Researcher: The target is a bacterial flagellar protein, with this sequence: MLIELTRVDKSKIYINFYQIEMVEQKVNTVIRMMNEVMYIVLETPEEINQKIKEKMKEFVDFLLEEKDGREKV

The starting binder is an antibody Fv: VH: QVQLVQSGAEVKKPGSSVKVSCKSSGGTFSNLAISWVRQAPGQGLDWMGGIDTKQEVLAYAQKFQGRVTISADIFSNTAYMELNSLTSEDTAVYFCARVSYRSGSSFMDVWGQGTTVTVSS VL: QSALTQPPAVSGTPGQRVTISCSGSDSYIEYLSINWYQQFPGTAPKLLIYSNNKRPSVVPDRFSGSKSGTSASLAISGLQSEDEAEYYCAASGHDPFLVVFGGGTQLTVL

The two are predicted to dock like this:
């Protein structure tokens, strides 16, 4: 389940949010992964949380749509 | 001893796309982290993007954002880089390299042999 | 335009010690590690030095690296003709996918 974030050089990075260990806001946001790797992104912790919620909602909506399709048959 | 073997040279027309493969052999593949680096004739090294299959991370250099797609197939131990909308400026040797991490430091410790892509009419 | 500046060329004679500089233009380079890569014509780069001063076991100990602040140096002692190659410094840190390459230095052995 990948979310799109923006690095300090404006490039995009796609991160599996299940692999995030910690998020800390300093001047920019530091994301620490389970494997010691750290990314610095422009999104705030709240914006990251919003992107996670949106991705989870997309997954739930997909499952509900698949269920409704079976019921229509 | 890990080795990276890339697909063969390609000649492409402007506007087309190319997909280069990078197969890892020797050692455990389940933790593949691969960067893609290109080198135009007589020029330096230019980082394009990378993939970490264990942490499920994809990153692209801003210069290539929107034109490059990086992927991997862990079952075949192969990473892929696809570059679309080719121009003559994309004529280069394309390398894959394994990324290793160590205590806040990262480096490319194993390199593929390179794949020459020539874009001409 | 790279954040890492290398001299385009250096030269030396067999048996001498030569150094290749790598100067960072941005202060954030102080917090990164410097790696060095060796490239012979028509071949892939090879890791020579990682984490500023560490050497893979296959690399002879006559190659050494150092870093102070935003400046780094590769030293080659006992220069040999087979050392003639292109040398690149690169900076990276905790983000393995934010990599800065220097412009490269051609070493000529006279």
């Amino acid at each position: 389940m990948l979310i799109e974030l923006t690095r300090v050089d404006k490039s995009k990075i796609y991160i599996n949010f299940y692999q995030i260990e910690m998020v800390e806001q300093k001047v920019n946001t530091v994301i620490r992964m389970m494997n010691e790797v750290m990314y610095i992104v422009l999104e705030t912790p709240e914006e990251i949380n919003q992107k996670i919620k949106e991705k989870m909602k997309e997954f739930v909506d997909f499952l509900l749509e698949e269920k409704d399709g079976r019921e229509k048959v | 001893q890990v080795q990276l073997v890339q697909s063969g040279a390609e000649v492409k027309k402007p506007g087309s796309s190319v997909k280069v493969s990078c197969k890892s052999s020797g050692g455990t593949f389940s933790n593949l982290a691969i960067s893609w680096v290109r080198q135009a004739p007589g020029q330096g090294l230019d980082w394009m993007g990378g993939i970490d299959t264990k942490q499920e991370v994809l990153a692209y250099a801003q210069k290539f954002q929107g034109r490059v797609t990086i992927s991997a197939d862990i079952f075949s131990n192969t990473a892929y880089m696809e570059l679309n909308s080719l121009t003559s400026e994309d004529t280069a040797v394309y390398f894959c390299a394994r990324v290793s991490y160590r205590s806040g430091s990262s480096f490319m410790d194993v390199w593929g042999q390179g794949t020459t892509v020539t874009v001409s009419s | 335009q790279s954040a890492l500046t290398q001299p385009p060329a250096v030269s030396g004679t067999p048996g001498q010690r030569v150094t290749i500089s790598c100067s960072g233009s941005d202060s954030y380079i102080e917090y990164l590690s410097i790696n060095w890569y060796q490239q012979f014509p028509g071949t892939a780069p090879k890791l020579l030095i990682y984490s500023n001063n560490k050497r893979p076991s296959v690399v002879p100990d006559r190659f050494s690296g150092s870093k102070s602040g935003t400046s780094a140096s590769l030293a080659i002692s006992g220069l040999q003709s087979e050392d003639e190659a292109e040398y690149y410094c690169a900076a990276s840190g905790h983000d393995p996918f934010l990599v800065v390459f220097g412009g490269g230095t051609q070493l000529t052995v006279l």

Where does it sit on the target?

Modeller: Mostly on strands, including Lys10 to Asn16 and Glu36 to Tyr39. CDR-H2 of VH makes backbone hydrogen bonds with the first stretch, and CDR-L3 of VL with the second. Numbering is sequential along each chain, not an antibody scheme. All structures and outcomes here are computed predictions, untested by experiment.

Researcher: Each step edits the best design so far, the reference. The first is VH Q55M+E56M, in CDR-H2. Gln55 rests against the target's Asn35, while Glu56 touches and hydrogen-bonds to its Asn16. What happens?

Modeller: The predicted effect is large and positive, and this becomes the reference. Met55 reaches the target's Gln19, Met33 and Met34 as well as Asn35. Met56 keeps the packing and backbone bond with Asn16 but loses a second hydrogen bond. Broader, partly hydrophobic packing by Met55 may explain the gain, though neither edit is isolated.

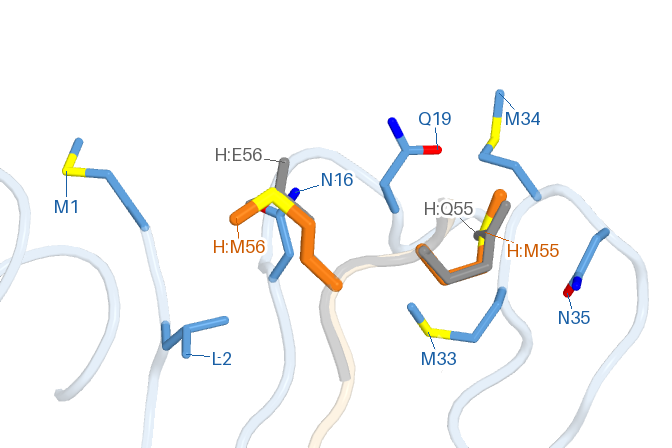
VH Q55M+E56M near target Asn16, Gln19, Met33, Met34 and Asn35, with old side chains gray, new ones orange and target residues blue. Each close-up shows one of several predicted models, with close polar atoms joined by dashes; the discussion ignores those that don't recur across predictions.

Researcher: What about VH Y101W with VL D95Q? Tyr101, in CDR-H3, touches the target's Glu36 and Val37 and bonds to the Glu36 backbone. Asp95, in CDR-L3, forms a salt bridge with target Arg7 and lies against Tyr39.

Modeller: The pair is predicted to weaken binding greatly, leaving no reliable placement for the antibody. Neutral glutamine cannot keep a salt bridge, and tryptophan may be too bulky, so either could be responsible.

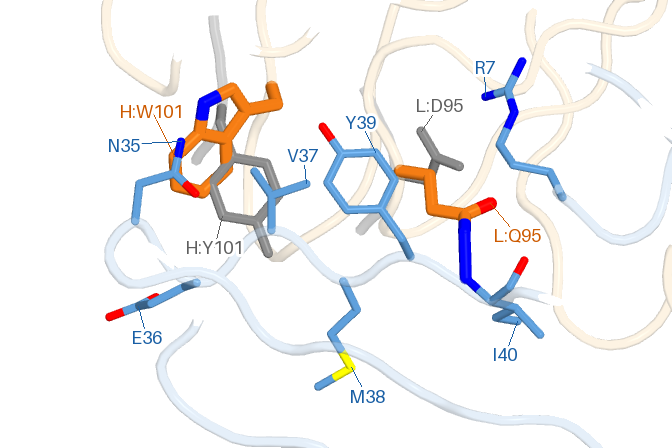
VH Y101W and VL D95Q near target Arg7, Glu36, Val37 and Tyr39.

Researcher: And VL F97L? Phe97, in CDR-L3, leans on the target's Tyr39 and bonds through its backbone to Arg7.

Modeller: The predicted effect is strongly negative. The pose is too uncertain to show new contacts. Since leucine is also hydrophobic, the flat ring's shape probably matters, against Tyr39 or in supporting the loop.

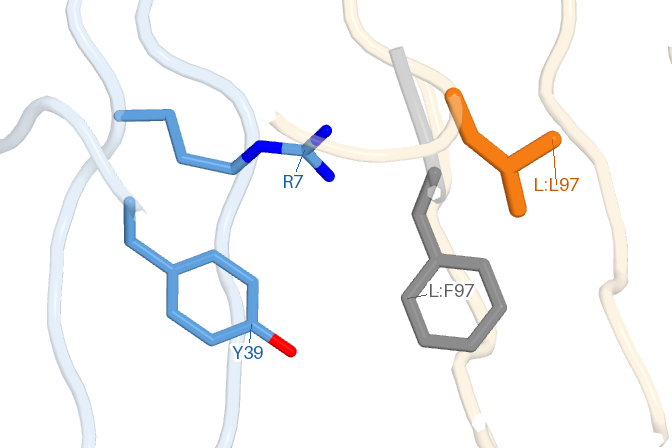
VL F97L beside target Arg7 and Tyr39.

Researcher: Next is VL P96I+F97V. Pro96 touches the target's Val37 and Tyr39, and Phe97 still meets Arg7 and Tyr39.

Modeller: This is predicted to weaken binding sharply, and no dependable pose emerges. Losing the ring again is a plausible cause, but the part played by Ile96 cannot be separated.

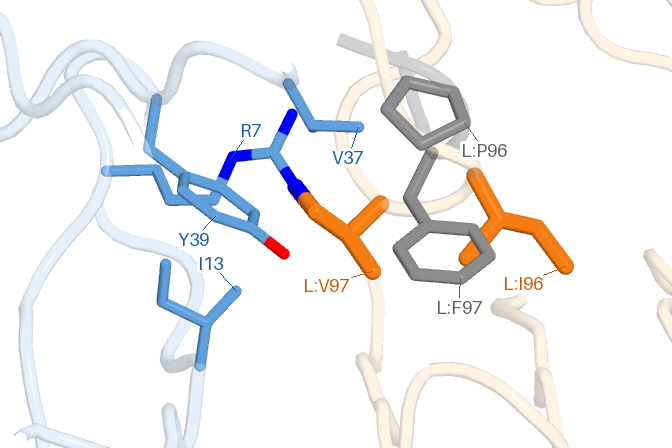
VL P96I+F97V near target Arg7, Ile13, Val37 and Tyr39.

Researcher: What does VL P96L do, replacing that same proline against Val37 and Tyr39?

Modeller: It is predicted to strengthen binding, and Leu96 joins the two VH methionines in the reference. Leucine touches the target's Val37 but no longer Tyr39, so the contacts do not explain the gain. It may fit Val37 better, or free the loop from proline's constraint.

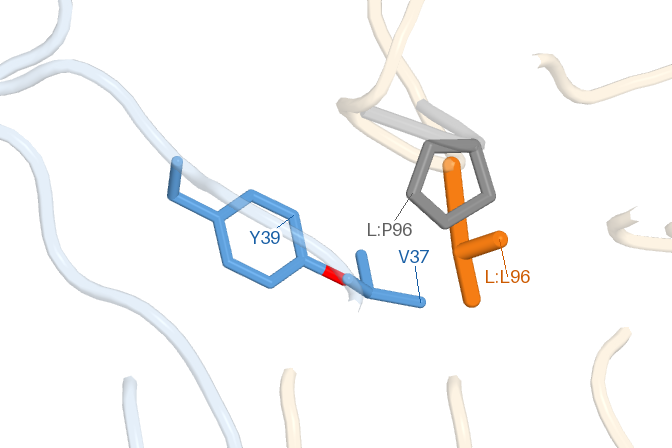
VL P96L beside target Val37 and Tyr39.

Researcher: How about VH Y101A? In this reference, Tyr101 lies against the target's Val37.

Modeller: The predicted effect is negative. Alanine makes no lasting contact with the target. VL His94 also loses its backbone bond to target Met38, and VH Gln65 trades its bond to the target's Lys12 backbone for one to Tyr14. The tyrosine seems to help seat the wider interface.

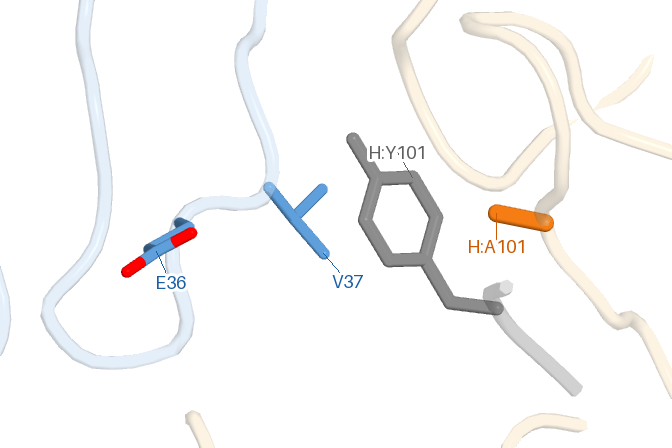
VH Y101A beside target Glu36 and Val37.

Researcher: Then VH D52N, in CDR-H2, where Asp52 just grazes the target's Asn35?

Modeller: Its predicted effect is large and negative, and the antibody's position becomes uncertain. So faint a contact does not account for that. Asparagine is nearly the same size, so perhaps aspartate's charge or hydrogen bonding organizes the loop.

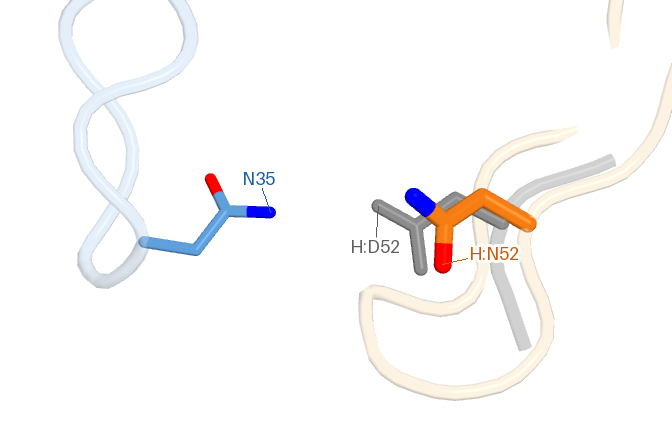
VH D52N beside target Asn35.

Researcher: Consider VH M56G+S103G. Met56 packs against the target's Asn16 and shares a backbone bond with it. Ser103, in CDR-H3, has no persistent target contact.

Modeller: Together they are predicted to weaken binding greatly. Gly56 keeps the backbone bond but loses the packing, and VH Gln65 loses its bond to target Lys12. Two new glycines might loosen the loops, but this step cannot apportion the loss.

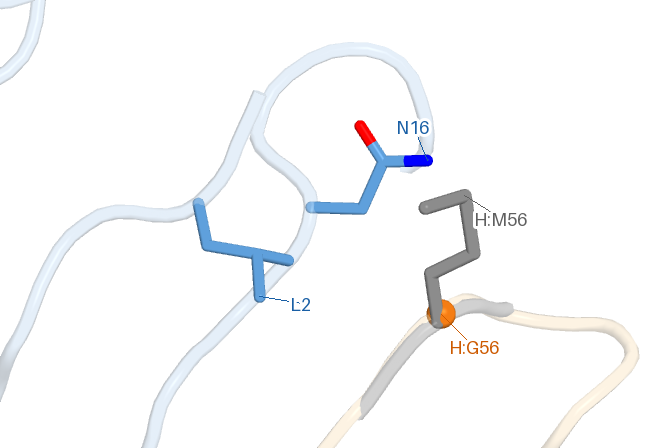
VH M56G beside target Leu2 and Asn16.

Researcher: What of VH M55E with VL F97Y? Met55 sits among the target's Gln19, Met33 and Asn35, and the Phe97 backbone bonds to Arg7.

Modeller: The predicted effect is strongly negative, without a trustworthy pose. Glutamate would bring a charge beside hydrophobic Met33, and tyrosine adds a hydroxyl that may lack room or a partner. Either could be costly.

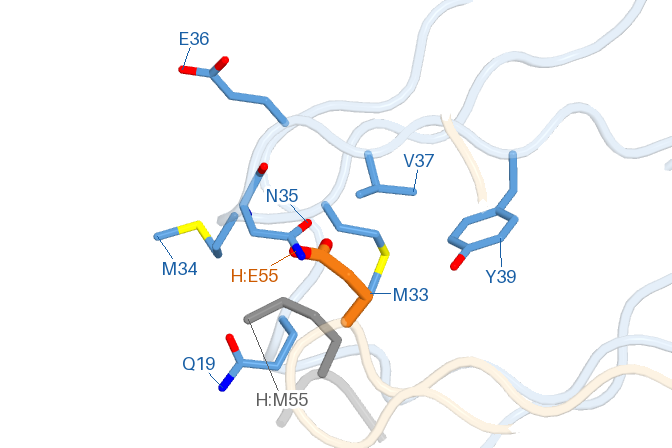
VH M55E, overlaid on the reference pose, near target Gln19, Met33, Met34 and Asn35.

Researcher: And VH M56S+Y101M, where the old residues meet the target's Asn16 and Val37 respectively?

Modeller: That is predicted to weaken binding. Ser56 retains both the backbone bond and the packing with Asn16, whereas Met101 holds no regular contact, and VH Gln65 again loses its bond to target Lys12. The resemblance to Y101A points toward the missing tyrosine, without clearing the serine.

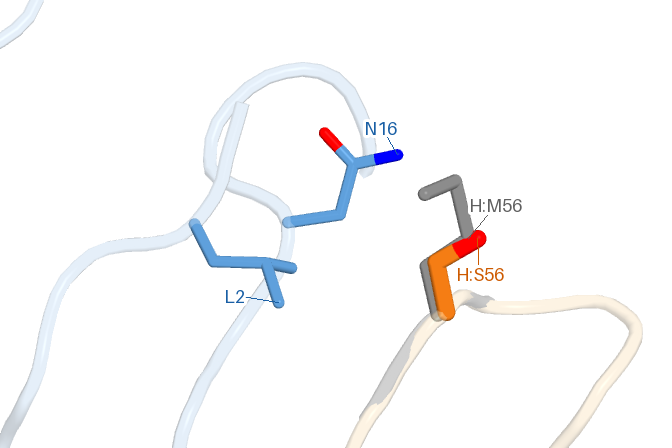
VH M56S beside target Leu2 and Asn16.

Researcher: Now VH L58F with VL D95T. Leu58, in CDR-H2, packs against the target's Tyr14 and pairs with its backbone. Asp95 has its salt bridge to Arg7, a backbone bond with Met38 and contact with Tyr39.

Modeller: A large negative effect is predicted, and the new contacts cannot be read with confidence. Threonine gives up the charge that complements Arg7, while phenylalanine may crowd Tyr14.

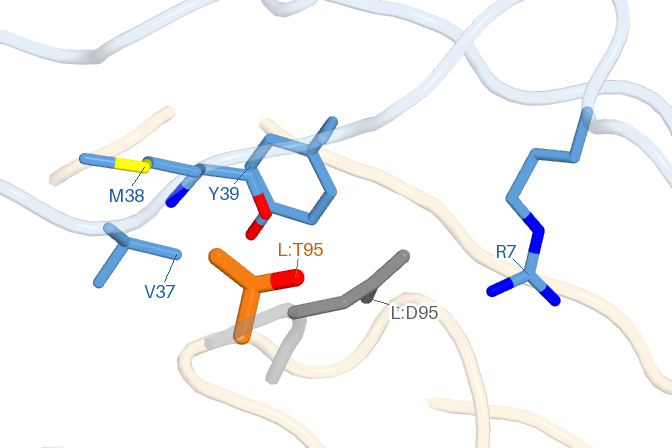
VL D95T, overlaid on the reference pose, near target Arg7, Val37, Met38 and Tyr39.

Researcher: What about VH M56G+S100T? Met56 has its packing and backbone bond with target Asn16, and Ser100, in CDR-H3, makes no lasting target contact.

Modeller: The predicted effect is positive, and both edits enter the reference. Gly56 keeps only the backbone bond and Thr100 gains no stable contact, so the contacts leave the gain unexplained. Threonine might steady CDR-H3 from within. The same glycine accompanies S103G in an earlier step, so the partner edit appears to decide the direction.

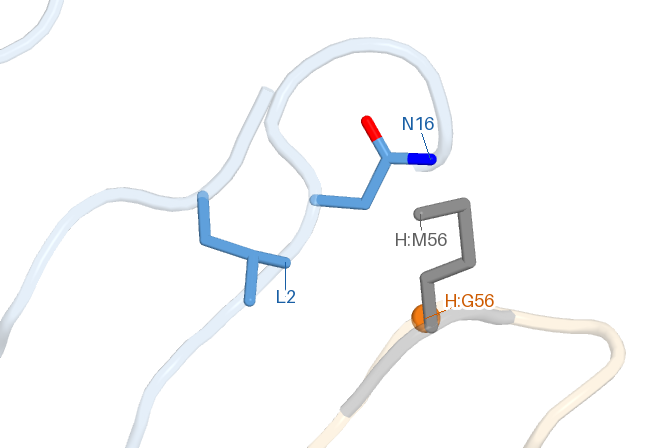
VH M56G near target Leu2 and Asn16.

Researcher: Take VH L58I with VL F97P. Leu58 lies along the target's Tyr14, while Phe97 touches Tyr39 and bonds to Arg7.

Modeller: These are predicted to weaken binding severely, with no settled pose. Proline removes both the aromatic ring and the backbone NH, and isoleucine branches closer to the backbone, which might disturb the fit against Tyr14.

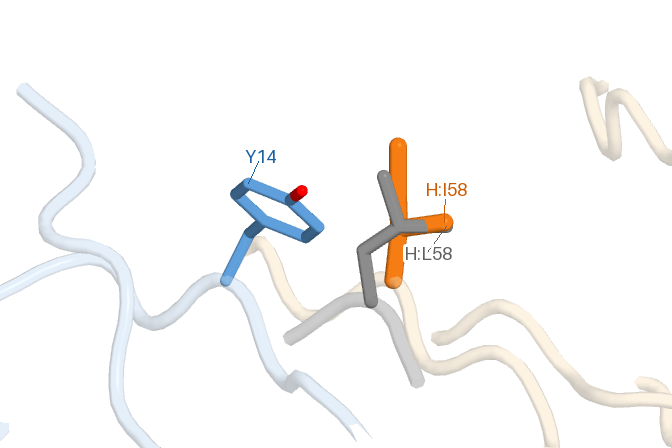
VH L58I beside target Tyr14.

Researcher: And VL F97W alone, at that same contact with Arg7 and Tyr39?

Modeller: The predicted effect is strongly negative, and the placement is unreliable. Being aromatic is apparently not enough. Together with the leucine result, this suggests a space closely matched to phenylalanine.

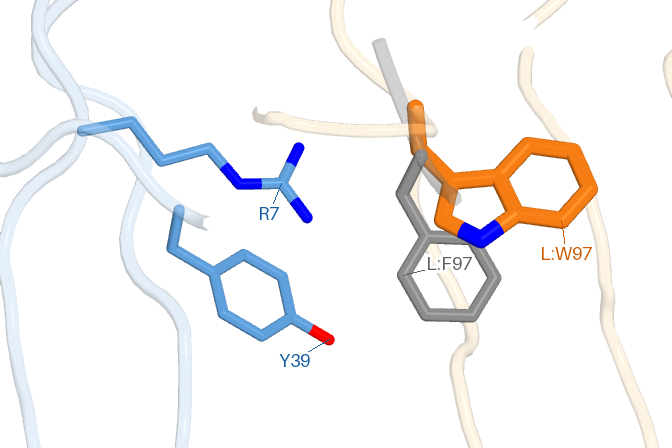
VL F97W beside target Arg7 and Tyr39.

Researcher: How does VH M55Q with VL H94Q fare? Met55 touches the target's Gln19, Met33 and Asn35. His94, in CDR-L3, rests on Met38 and bonds to its backbone.

Modeller: The combination is predicted to weaken binding greatly, and no clear pose results. Restoring Gln55 probably gives up methionine's wider packing, though losing the histidine ring against Met38 could matter too.

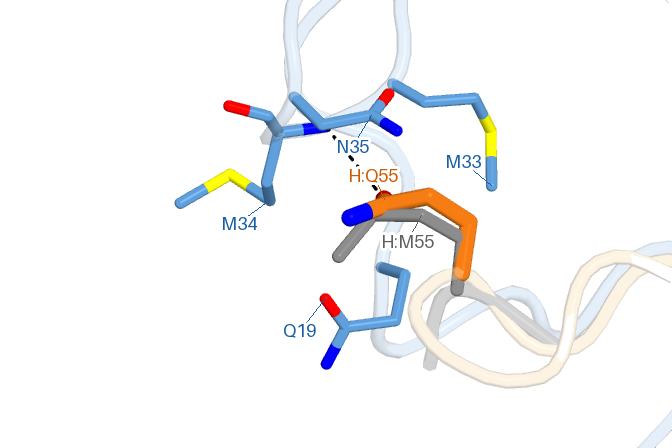
VH M55Q near target Gln19, Met33, Met34 and Asn35.

Researcher: Which design comes out best overall?

Modeller: The one carrying VH Q55M+E56G+S100T and VL P96L. Relative to the start, these edits are predicted to strengthen binding greatly, and the interface is modelled with confidence. Its sequence is: VH: QVQLVQSGAEVKKPGSSVKVSCKSSGGTFSNLAISWVRQAPGQGLDWMGGIDTKMGVLAYAQKFQGRVTISADIFSNTAYMELNSLTSEDTAVYFCARVTYRSGSSFMDVWGQGTTVTVSS VL: QSALTQPPAVSGTPGQRVTISCSGSDSYIEYLSINWYQQFPGTAPKLLIYSNNKRPSVVPDRFSGSKSGTSASLAISGLQSEDEAEYYCAASGHDLFLVVFGGGTQLTVL

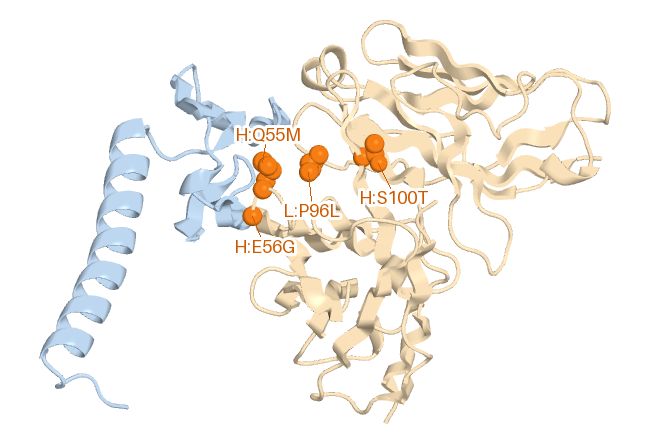
The whole final complex, with the target pale blue, the binder pale orange and side chains that differ from the start as orange spheres.

Researcher: So what does this target want from a binder?

Modeller: The predictions favor backbone pairing along two strands: VH Gly56 and Leu58 with target Asn16 and Tyr14, and VL His94 and Asp95 with target Met38. Around these, VH Val57 and Ala59 cover target Ile13, and VH framework residues Tyr60, Gln62 and Gln65 add hydrogen bonds.

For side chains, they favor methionine at VH 55 against target Gln19, Met33 and Asn35, with tyrosine at VH 101 and leucine at VL 96 on Val37. VL 97 does best as phenylalanine beside Tyr39, and VL 95 as an aspartate facing Arg7. VH 52 prefers aspartate to asparagine, while VH 56 can do without a side chain, at least alongside Thr100.

They argue against replacing VL Phe97 even with similar residues, removing the ring at VH 101, or neutralizing either aspartate. Polar residues at VH 55 and replacements for VH Leu58 or VL His94 also look unfavorable, although the evidence for those three positions, and for VL 95, comes only from paired edits.